The surface a binder has to cover here is mostly helical. Oily side chains form its middle, charged ones of both signs surround them, and a loop rich in acidic residues runs along one edge. It belongs to the tail assembly protein G domain-containing protein from Vibrio, and the sequence used may be just one domain of it.

Target sequence: MYLHTLPISVGSKTFVLSEFTALDRLRDLEYTVEQPEEEVLGDNASDKEKMAYGLRREQIILDQVTHSIALSLVHQHRSDDNNVHEYAHVLELQNTVKAQWPNRKVNEAYELLKKLNDPKFEPEEESEPKEPQDPPTPEKS

The binder is a minibinder of 89 residues, and two of its helices matter below. Helix 1 includes positions 15 to 37, and helix 2 includes positions 55 to 76.

Starting binder sequence: HSEEEKKEEIEELEEQIDSLEFNMDFKQDQREYAEVFIEALEESSDDGDDEIKKIIEKLKKLLKALDENYEYDEKELKEAKEMLKKAKQ

Co-folded model of the target and the binder:
Amino acid sequence: MYLHTLPISVGSKTFVLSEFTALDRLRDLEYTVEQPEEEVLGDNASDKEKMAYGLRREQIILDQVTHSIALSLVHQHRSDDNNVHEYAHVLELQNTVKAQWPNRKVNEAYELLKKLNDPKFEPEEESEPKEPQDPPTPEKS
Amino acid sequence: HSEEEKKEEIEELEEQIDSLEFNMDFKQDQREYAEVFIEALEESSDDGDDEIKKIIEKLKKLLKALDENYEYDEKELKEAKEMLKKAKQ
Repeated sequence: MYLHTLPISVGSKTFVLSEFTALDRLRDLEYTVEQPEEEVLGDNASDKEKMAYGLRREQIILDQVTHSIALSLVHQHRSDDNNVHEYAHVLELQNTVKAQWPNRKVNEAYELLKKLNDPKFEPEEESEPKEPQDPPTPEKS
Repeated sequence: HSEEEKKEEIEELEEQIDSLEFNMDFKQDQREYAEVFIEALEESSDDGDDEIKKIIEKLKKLLKALDENYEYDEKELKEAKEMLKKAKQ
């Protein structure tokens, strides 16, 4: 079986996202399970405590999303040899994405990855490139 | 100076809203994946493998945390949208 792929451009470079293998899925879920347990904020939480909680949650999400992206990107480097260097390489890619990709590209990559991992994904033959993009009126961050 | 401060506040709120909406969508995706994985593990673990049981317990704790965090984010999103509306007045 072939892994489906979708390209993403970051600056002047093009990267290739792949659908998850079964191993990628397990590694991604293990990463999620290894996250610290959440403590529920009490009703008396201060504004400072609320802000710290929100920042921690955003860091956790960023770490998870970039880990997913890195699992997908690593297939460009022929990481099928199944060794420890391969997963360390995923972690290096994760740090690179966190340090170098604009947040809007991280989000775009994750949306492409969701599409790739959708069981109903069928690579269309470019039969419908929407030039107007019917963008919602969003102002990107 | 007041106009410049308004522009900065609006940009910060728009970034916060975008981040919250993405985080909420991500949490929904994770909940769906975890639920499917739990079902698969429960079907394959009739013999009560202790390692599989531990994974299932961690995934269930994750689901509970995701639900609580989603509710928190939903409240923060409503507040940010209200602040953005005021800042644009």

On the target, L26, L29, V33, I61 and V65 supply much of the grease, R25, R57 and K114 the positive charge, and E30, E58 and E111 the negative charge. The loop includes E37, E38 and V40. Each variant below is compared with the current lead, the best design so far. Poses and binding verdicts alike are computed; none has been measured at the bench.

Problem: Do Y33H on helix 1 and L62H on helix 2, made together, impair the binder's predicted binding to the target? The starting design is the current lead, and the model cannot place it reliably, so neither old residue has contacts to report.

Solution: No; predicted binding is left about where it was, and the starting design stays in the lead. The variant has no reliable placement either, so the contacts cannot explain the result.

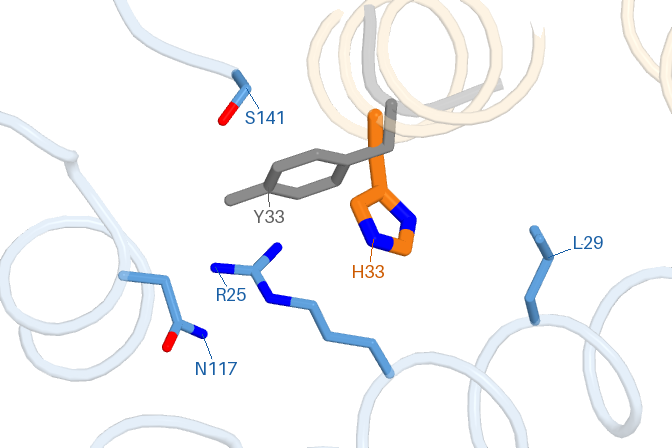
Close-up of Y33H, with the old side chain in gray, the new one in orange and target residues R25, L29, N117 and S141 in blue. Throughout, dashed lines are the polar contacts of just the one model drawn; the discussion ignores those that don't recur across predictions.

Problem: Is the binder predicted to improve with F26A and F37K, both on helix 1? One mutation trims an aromatic ring to a methyl group, and the other swaps a ring for a positive charge. The lead's contacts at both positions are still unknown.

Solution: It appears not; predicted binding worsens, and the lead is unchanged. Losing two large greasy side chains could plausibly cost binding, but without a dependable pose this stays a guess, and the pair cannot say which mutation matters.

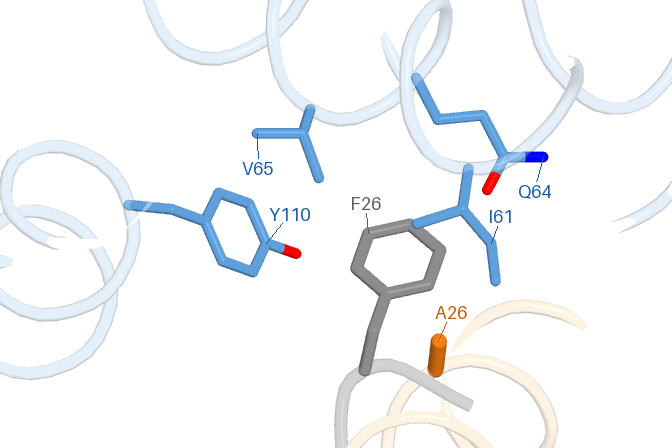
Close-up of F26A, with target residues I61, Q64, V65 and Y110.

Problem: Categorise F22L, on helix 1, by its predicted effect: affinity-enhancing, affinity-reducing or affinity-neutral. It replaces an aromatic side chain with a smaller, still greasy one. The model gives no trustworthy contacts for F22.

Solution: Affinity-neutral, by prediction, so the lead stays. L22 has no trustworthy contacts either. Both residues are hydrophobic, which may be why little changes.

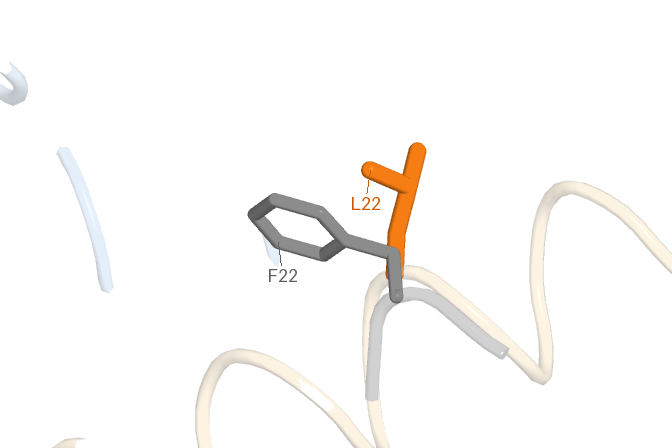
Close-up of F22L, with the old binder laid onto the new pose and no target residue close enough to be drawn.

Problem: Characterise the predicted effect of E15Q on binding to the target. This helix 1 mutation removes a negative charge but keeps a polar side chain of similar size. Nothing certain can be said about what E15 touches.

Solution: Neutral: predicted binding is essentially unaltered, and the lead is kept. Q15 cannot be placed with confidence, so no contact accounts for the result.

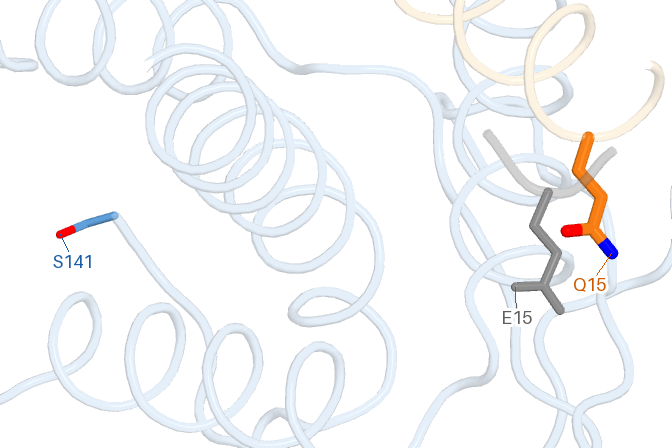
Close-up of E15Q, with target residue S141.

Problem: Is the N69D variant predicted to bind the target more strongly? The mutation gives helix 2 a negative charge in place of a neutral amide. N69 is another residue whose contacts in the lead are unresolved.

Solution: No, it appears comparable, and the lead does not change. D69 is now modelled with a hydrogen bond to the target's Y53, while its backbone makes one to R57. Those polar contacts alone seem not to be enough for a predicted gain.

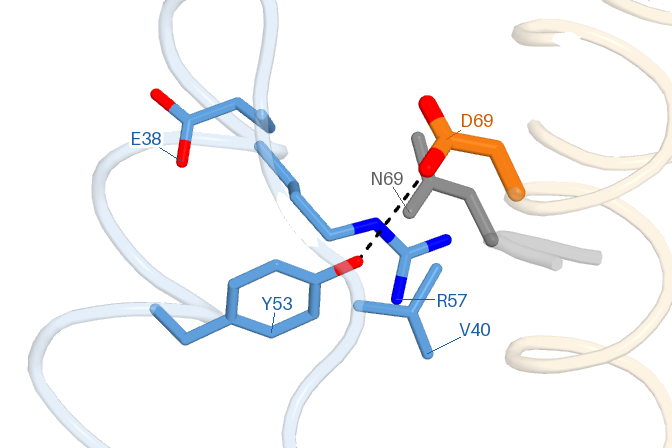
Close-up of N69D, with target residues E38, V40, Y53 and R57.

Problem: Does I55F impair predicted binding? The mutation replaces a branched aliphatic side chain on helix 2 with a larger aromatic one. I55 has no dependable contacts in the lead.

Solution: No, predicted binding improves, and I55F is carried forward in a new lead. F55 now rests against the target's E30. The larger ring probably helps by covering more of the surface.

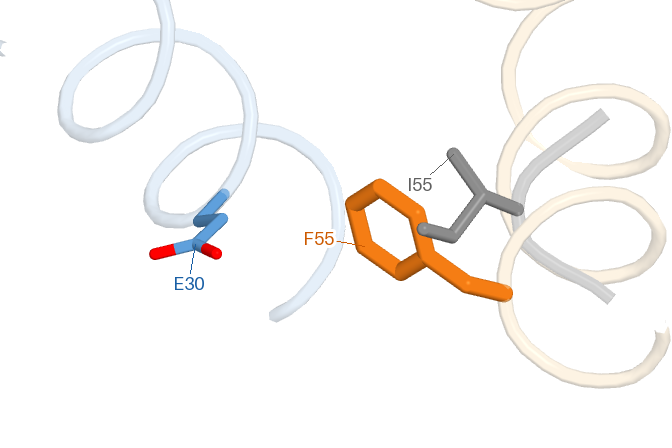
Close-up of I55F, with target residue E30.

Problem: Is the binder predicted to improve with N23D? In the new lead, N23 on helix 1 hydrogen-bonds to the target's E58 and lies against I61. The mutation keeps the size but adds a negative charge.

Solution: It appears not; predicted binding barely changes, and N23 stays. D23 still touches I61 but loses the hydrogen bond to E58. An acid facing an acid is usually unwelcome, so the contacts do not explain why the loss goes unpunished.

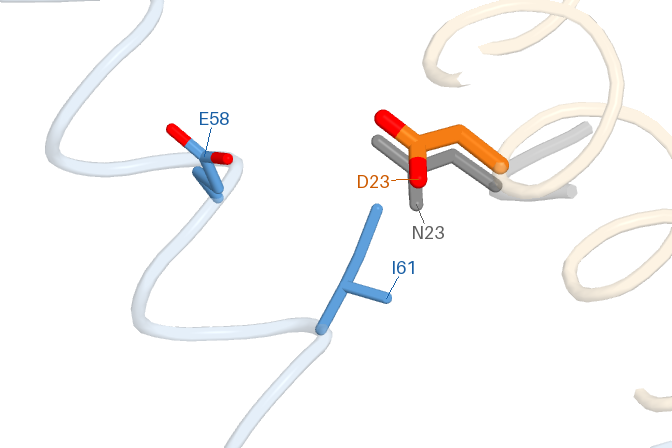
Close-up of N23D, with target residues E58 and I61.

Problem: Categorise N69Y: is it predicted to enhance affinity, reduce it or leave it alone? In this lead, N69 hydrogen-bonds to the target's Y53 and sits against R57. The mutation puts a large aromatic ring with a hydroxyl group there.

Solution: Affinity-enhancing, by a large predicted margin, and N69Y joins the lead. Y69 hydrogen-bonds to the backbone of E38 and to R57, and packs against V40 and R57. Elsewhere, F55 also reaches L26. The likely advantage is a side chain that offers both a broad greasy face and a polar group.

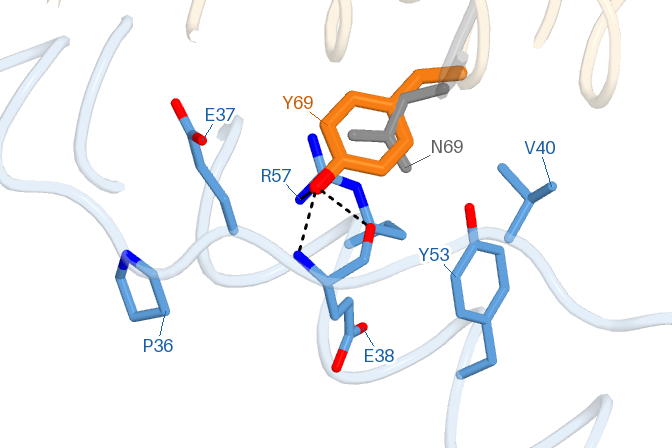
Close-up of N69Y, with target residues P36, E37, E38, V40, Y53 and R57.

Problem: Characterise the predicted effect of S19T on binding. S19, on helix 1, hydrogen-bonds to the target's E58. Threonine keeps the hydroxyl and adds a methyl group.

Solution: Neutral: predicted binding holds steady, and S19 remains in the lead. T19 leans on E58 without the hydrogen bond. New contacts appear elsewhere, from Q30 to Q64 and from L59 to L29, and may offset that loss.

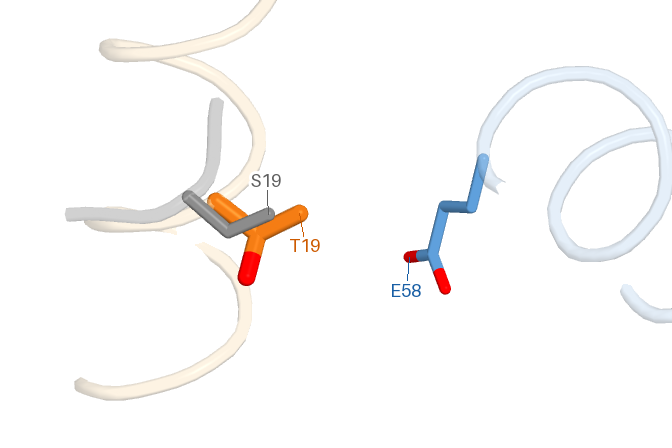
Close-up of S19T, with target residue E58.

Problem: Is the F26A variant predicted to bind more strongly when the mutation is made alone? The lead is now placed well enough to show F26 packed among the target's I61, Q64, V65 and Y110.

Solution: No, it appears to bind far more weakly, so F26 stays. A26 keeps only Y110. The small methyl group probably cannot fill the space the ring occupied. Hydrogen bonds from N23 to E58 and from Y69 to R57 disappear too.

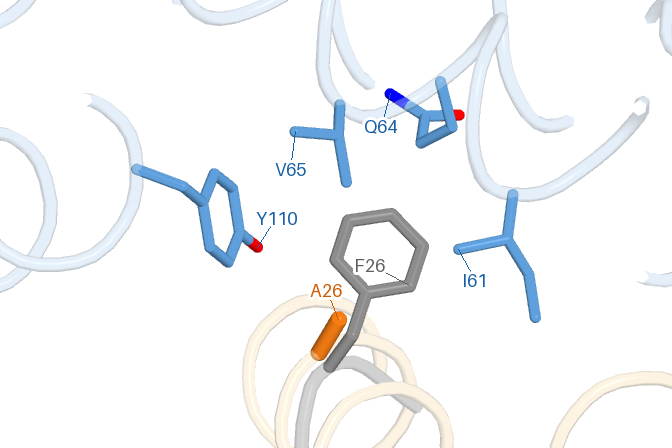
Close-up of F26A, with target residues I61, Q64, V65 and Y110.

Problem: Do D25L and Q30E, together on helix 1, impair predicted binding? D25 forms a salt bridge with the target's K114, although it also sits near the like-charged E111. Q30 hydrogen-bonds to T32.

Solution: Yes, predicted binding is badly impaired, and the lead keeps D25 and Q30. L25 has no steady contact with the target, while E30 retains the bond to T32. The lost salt bridge is a reasonable suspect, but the two mutations were not separated.

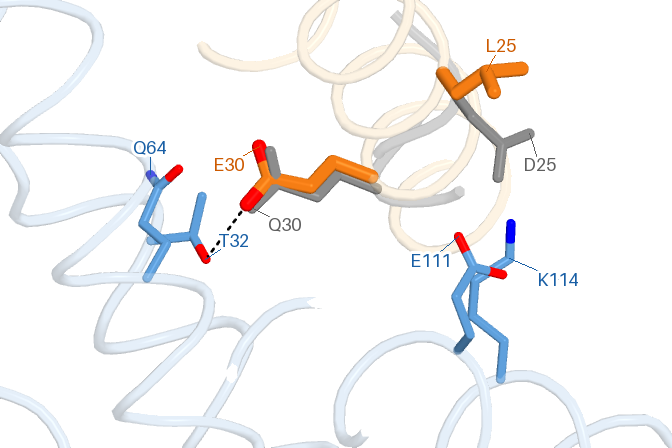
Close-up of Q30E and D25L, with target residues T32, Q64, E111 and K114.

Problem: Is the binder predicted to improve with Y69W? Y69 packs against the target's V40 and R57 and hydrogen-bonds to R57 and to the backbone of E38. Tryptophan is larger and still aromatic, but has no hydroxyl.

Solution: It appears not; predicted binding worsens sharply, and Y69 is kept. W69 touches E38 and R57 but loses V40 and both hydrogen bonds. Aromatic bulk alone seems insufficient here. New contacts from L59 to L29 and from D73 to R57 do not rescue the variant.

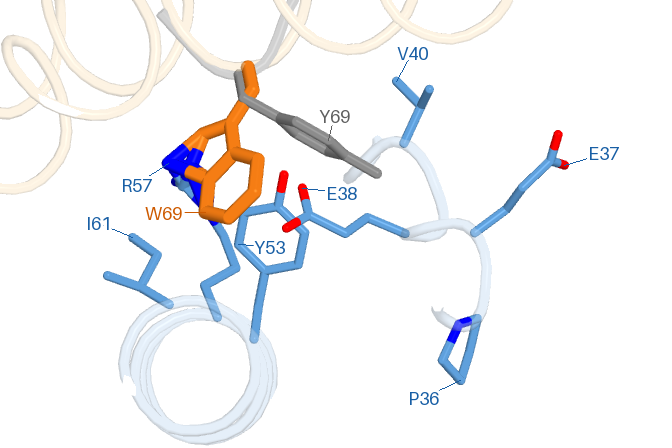
Close-up of Y69W, with target residues P36, E37, E38, V40, Y53, R57 and I61.

Problem: Categorise the helix 1 pair K27Y and Y33Q by predicted effect on affinity. K27 only grazes the target's I61, and Y33 lies against R25.

Solution: Affinity-enhancing, by prediction, and both mutations enter the lead. Y27 packs on I61 and hydrogen-bonds to R57, while Q33 stays against R25 and adds a hydrogen bond to it. The extra contacts at both positions may explain the gain, but their shares cannot be divided. It comes despite the loss of D29's salt bridge with K114 and Y69's hydrogen bond to R57.

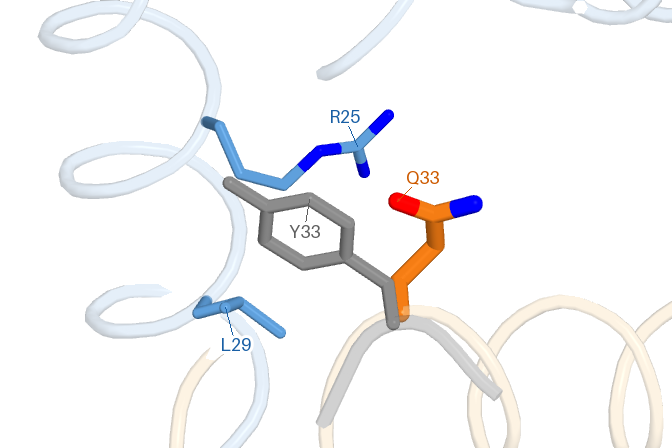
Close-up of Y33Q, with target residues R25 and L29.

Problem: Characterise the predicted effect of F37Y on helix 1 with E68K on helix 2. F37 packs against the target's R25, L26 and L29, and E68 hardly meets V40.

Solution: Neutral: predicted binding is about the same, and neither mutation is carried forward. Y37 keeps all three of the old contacts. K68 gains a salt bridge with E39, as opposite charges should allow, yet the pair brings no overall benefit.

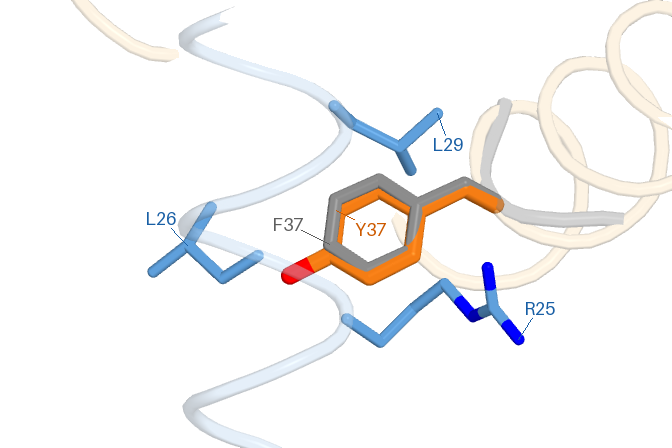
Close-up of F37Y, with target residues R25, L26 and L29.

Problem: Is the Y72Q variant predicted to bind more strongly? Y72, on helix 2, packs against the target's V40, L41 and Y53. Glutamine is polar and lacks the ring.

Solution: No, it appears to bind more weakly, so Y72 stays. Q72 holds on to Y53 but loses V40 and L41, two greasy neighbours that a polar chain probably covers less well.

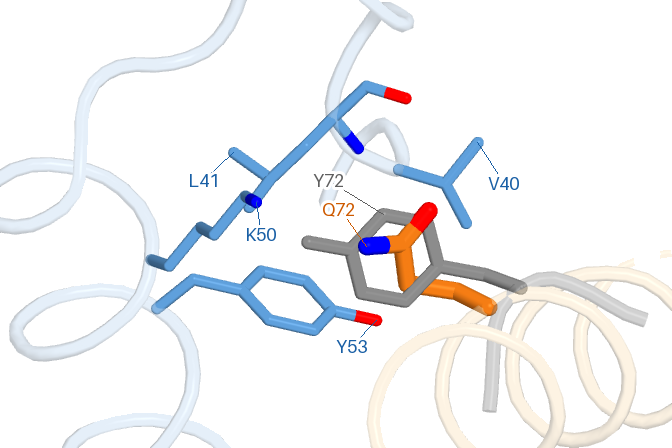
Close-up of Y72Q, with target residues V40, L41, K50 and Y53.

Problem: Does D29Y impair predicted binding? D29, on helix 1, hydrogen-bonds to the target's Y110 and sits against K114. The mutation trades its charge for an aromatic ring.

Solution: No; predicted binding is left intact, with no gain to justify a new lead. Y29 packs on both Y110 and K114, which may make up for the lost hydrogen bond. Q33 no longer packs on R25.

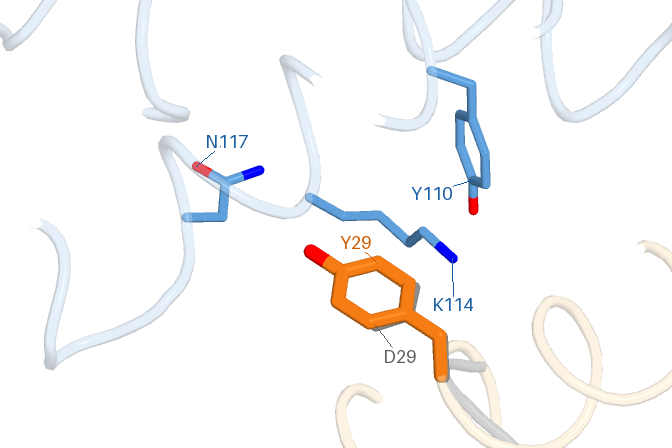
Close-up of D29Y, with target residues Y110, K114 and N117.

Problem: Is the binder predicted to improve with E74K? E74 is on helix 2 and has no steady contact with the target. The mutation reverses its charge.

Solution: It appears not; nothing much changes, and E74 is retained. K74 finds no steady contact either, which fits a position that contributes little to the interface.

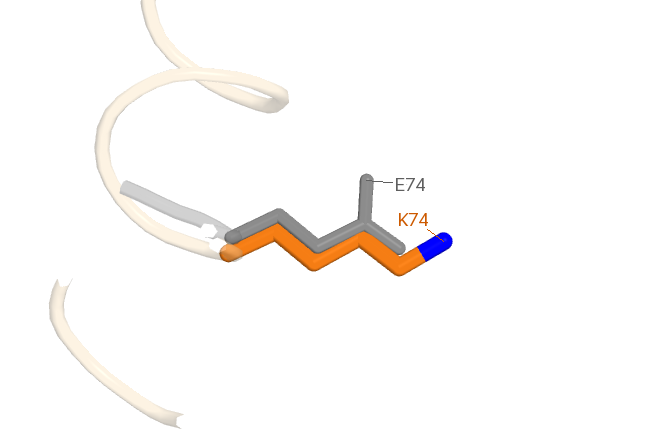
Close-up of E74K, with no target residue close enough to be drawn.

The best design overall is therefore the lead carrying I55F, N69Y, K27Y and Y33Q. It is predicted to bind far better than the starting design, with a confidently modelled interface.

Final binder sequence: HSEEEKKEEIEELEEQIDSLEFNMDFYQDQREQAEVFIEALEESSDDGDDEIKKFIEKLKKLLKALDEYYEYDEKELKEAKEMLKKAKQ

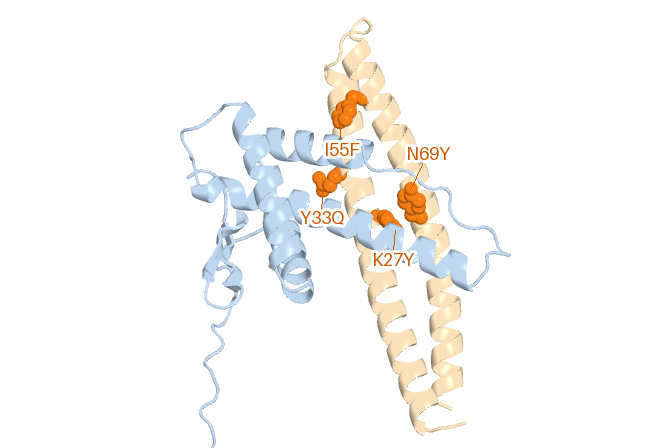
The whole final complex, with the target in pale blue, the binder in pale orange and the side chains that differ from the start as orange spheres.

What does this target want from a binder? The predictions favor large aromatic side chains over its greasy patches. Position 26 needs a ring such as phenylalanine's among I61, Q64, V65 and Y110, and alanine there is costly. Position 55 gains from phenylalanine, which ends up against L26, L29 and E30. Position 72 favors tyrosine over glutamine beside V40 and L41.

Position 69 is the most demanding. Tyrosine, which combines a ring with a hydroxyl, is favored over asparagine, aspartate and tryptophan. Its contacts with V40 and the backbone of E38 persist in the final design, whereas its hydrogen bond to R57 does not, so that bond seems dispensable.

Around the grease, charge and polarity should match the target. Y27 and Q33 are favored as a pair near R57 and R25. Keeping D25 opposite K114 looks prudent, though its loss was tested only alongside Q30E. The final model also pairs K61 with E37, K75 with D43 and E76 with K50, but no variant tests those salt bridges.

Positions 19, 23 and 29 tolerate the changes tried, and 74 appears idle. The predictions advise against shrinking F26, removing the hydroxyl at 69 or making 72 polar, and they suggest that one new polar contact or salt bridge is not by itself a reason to expect tighter binding.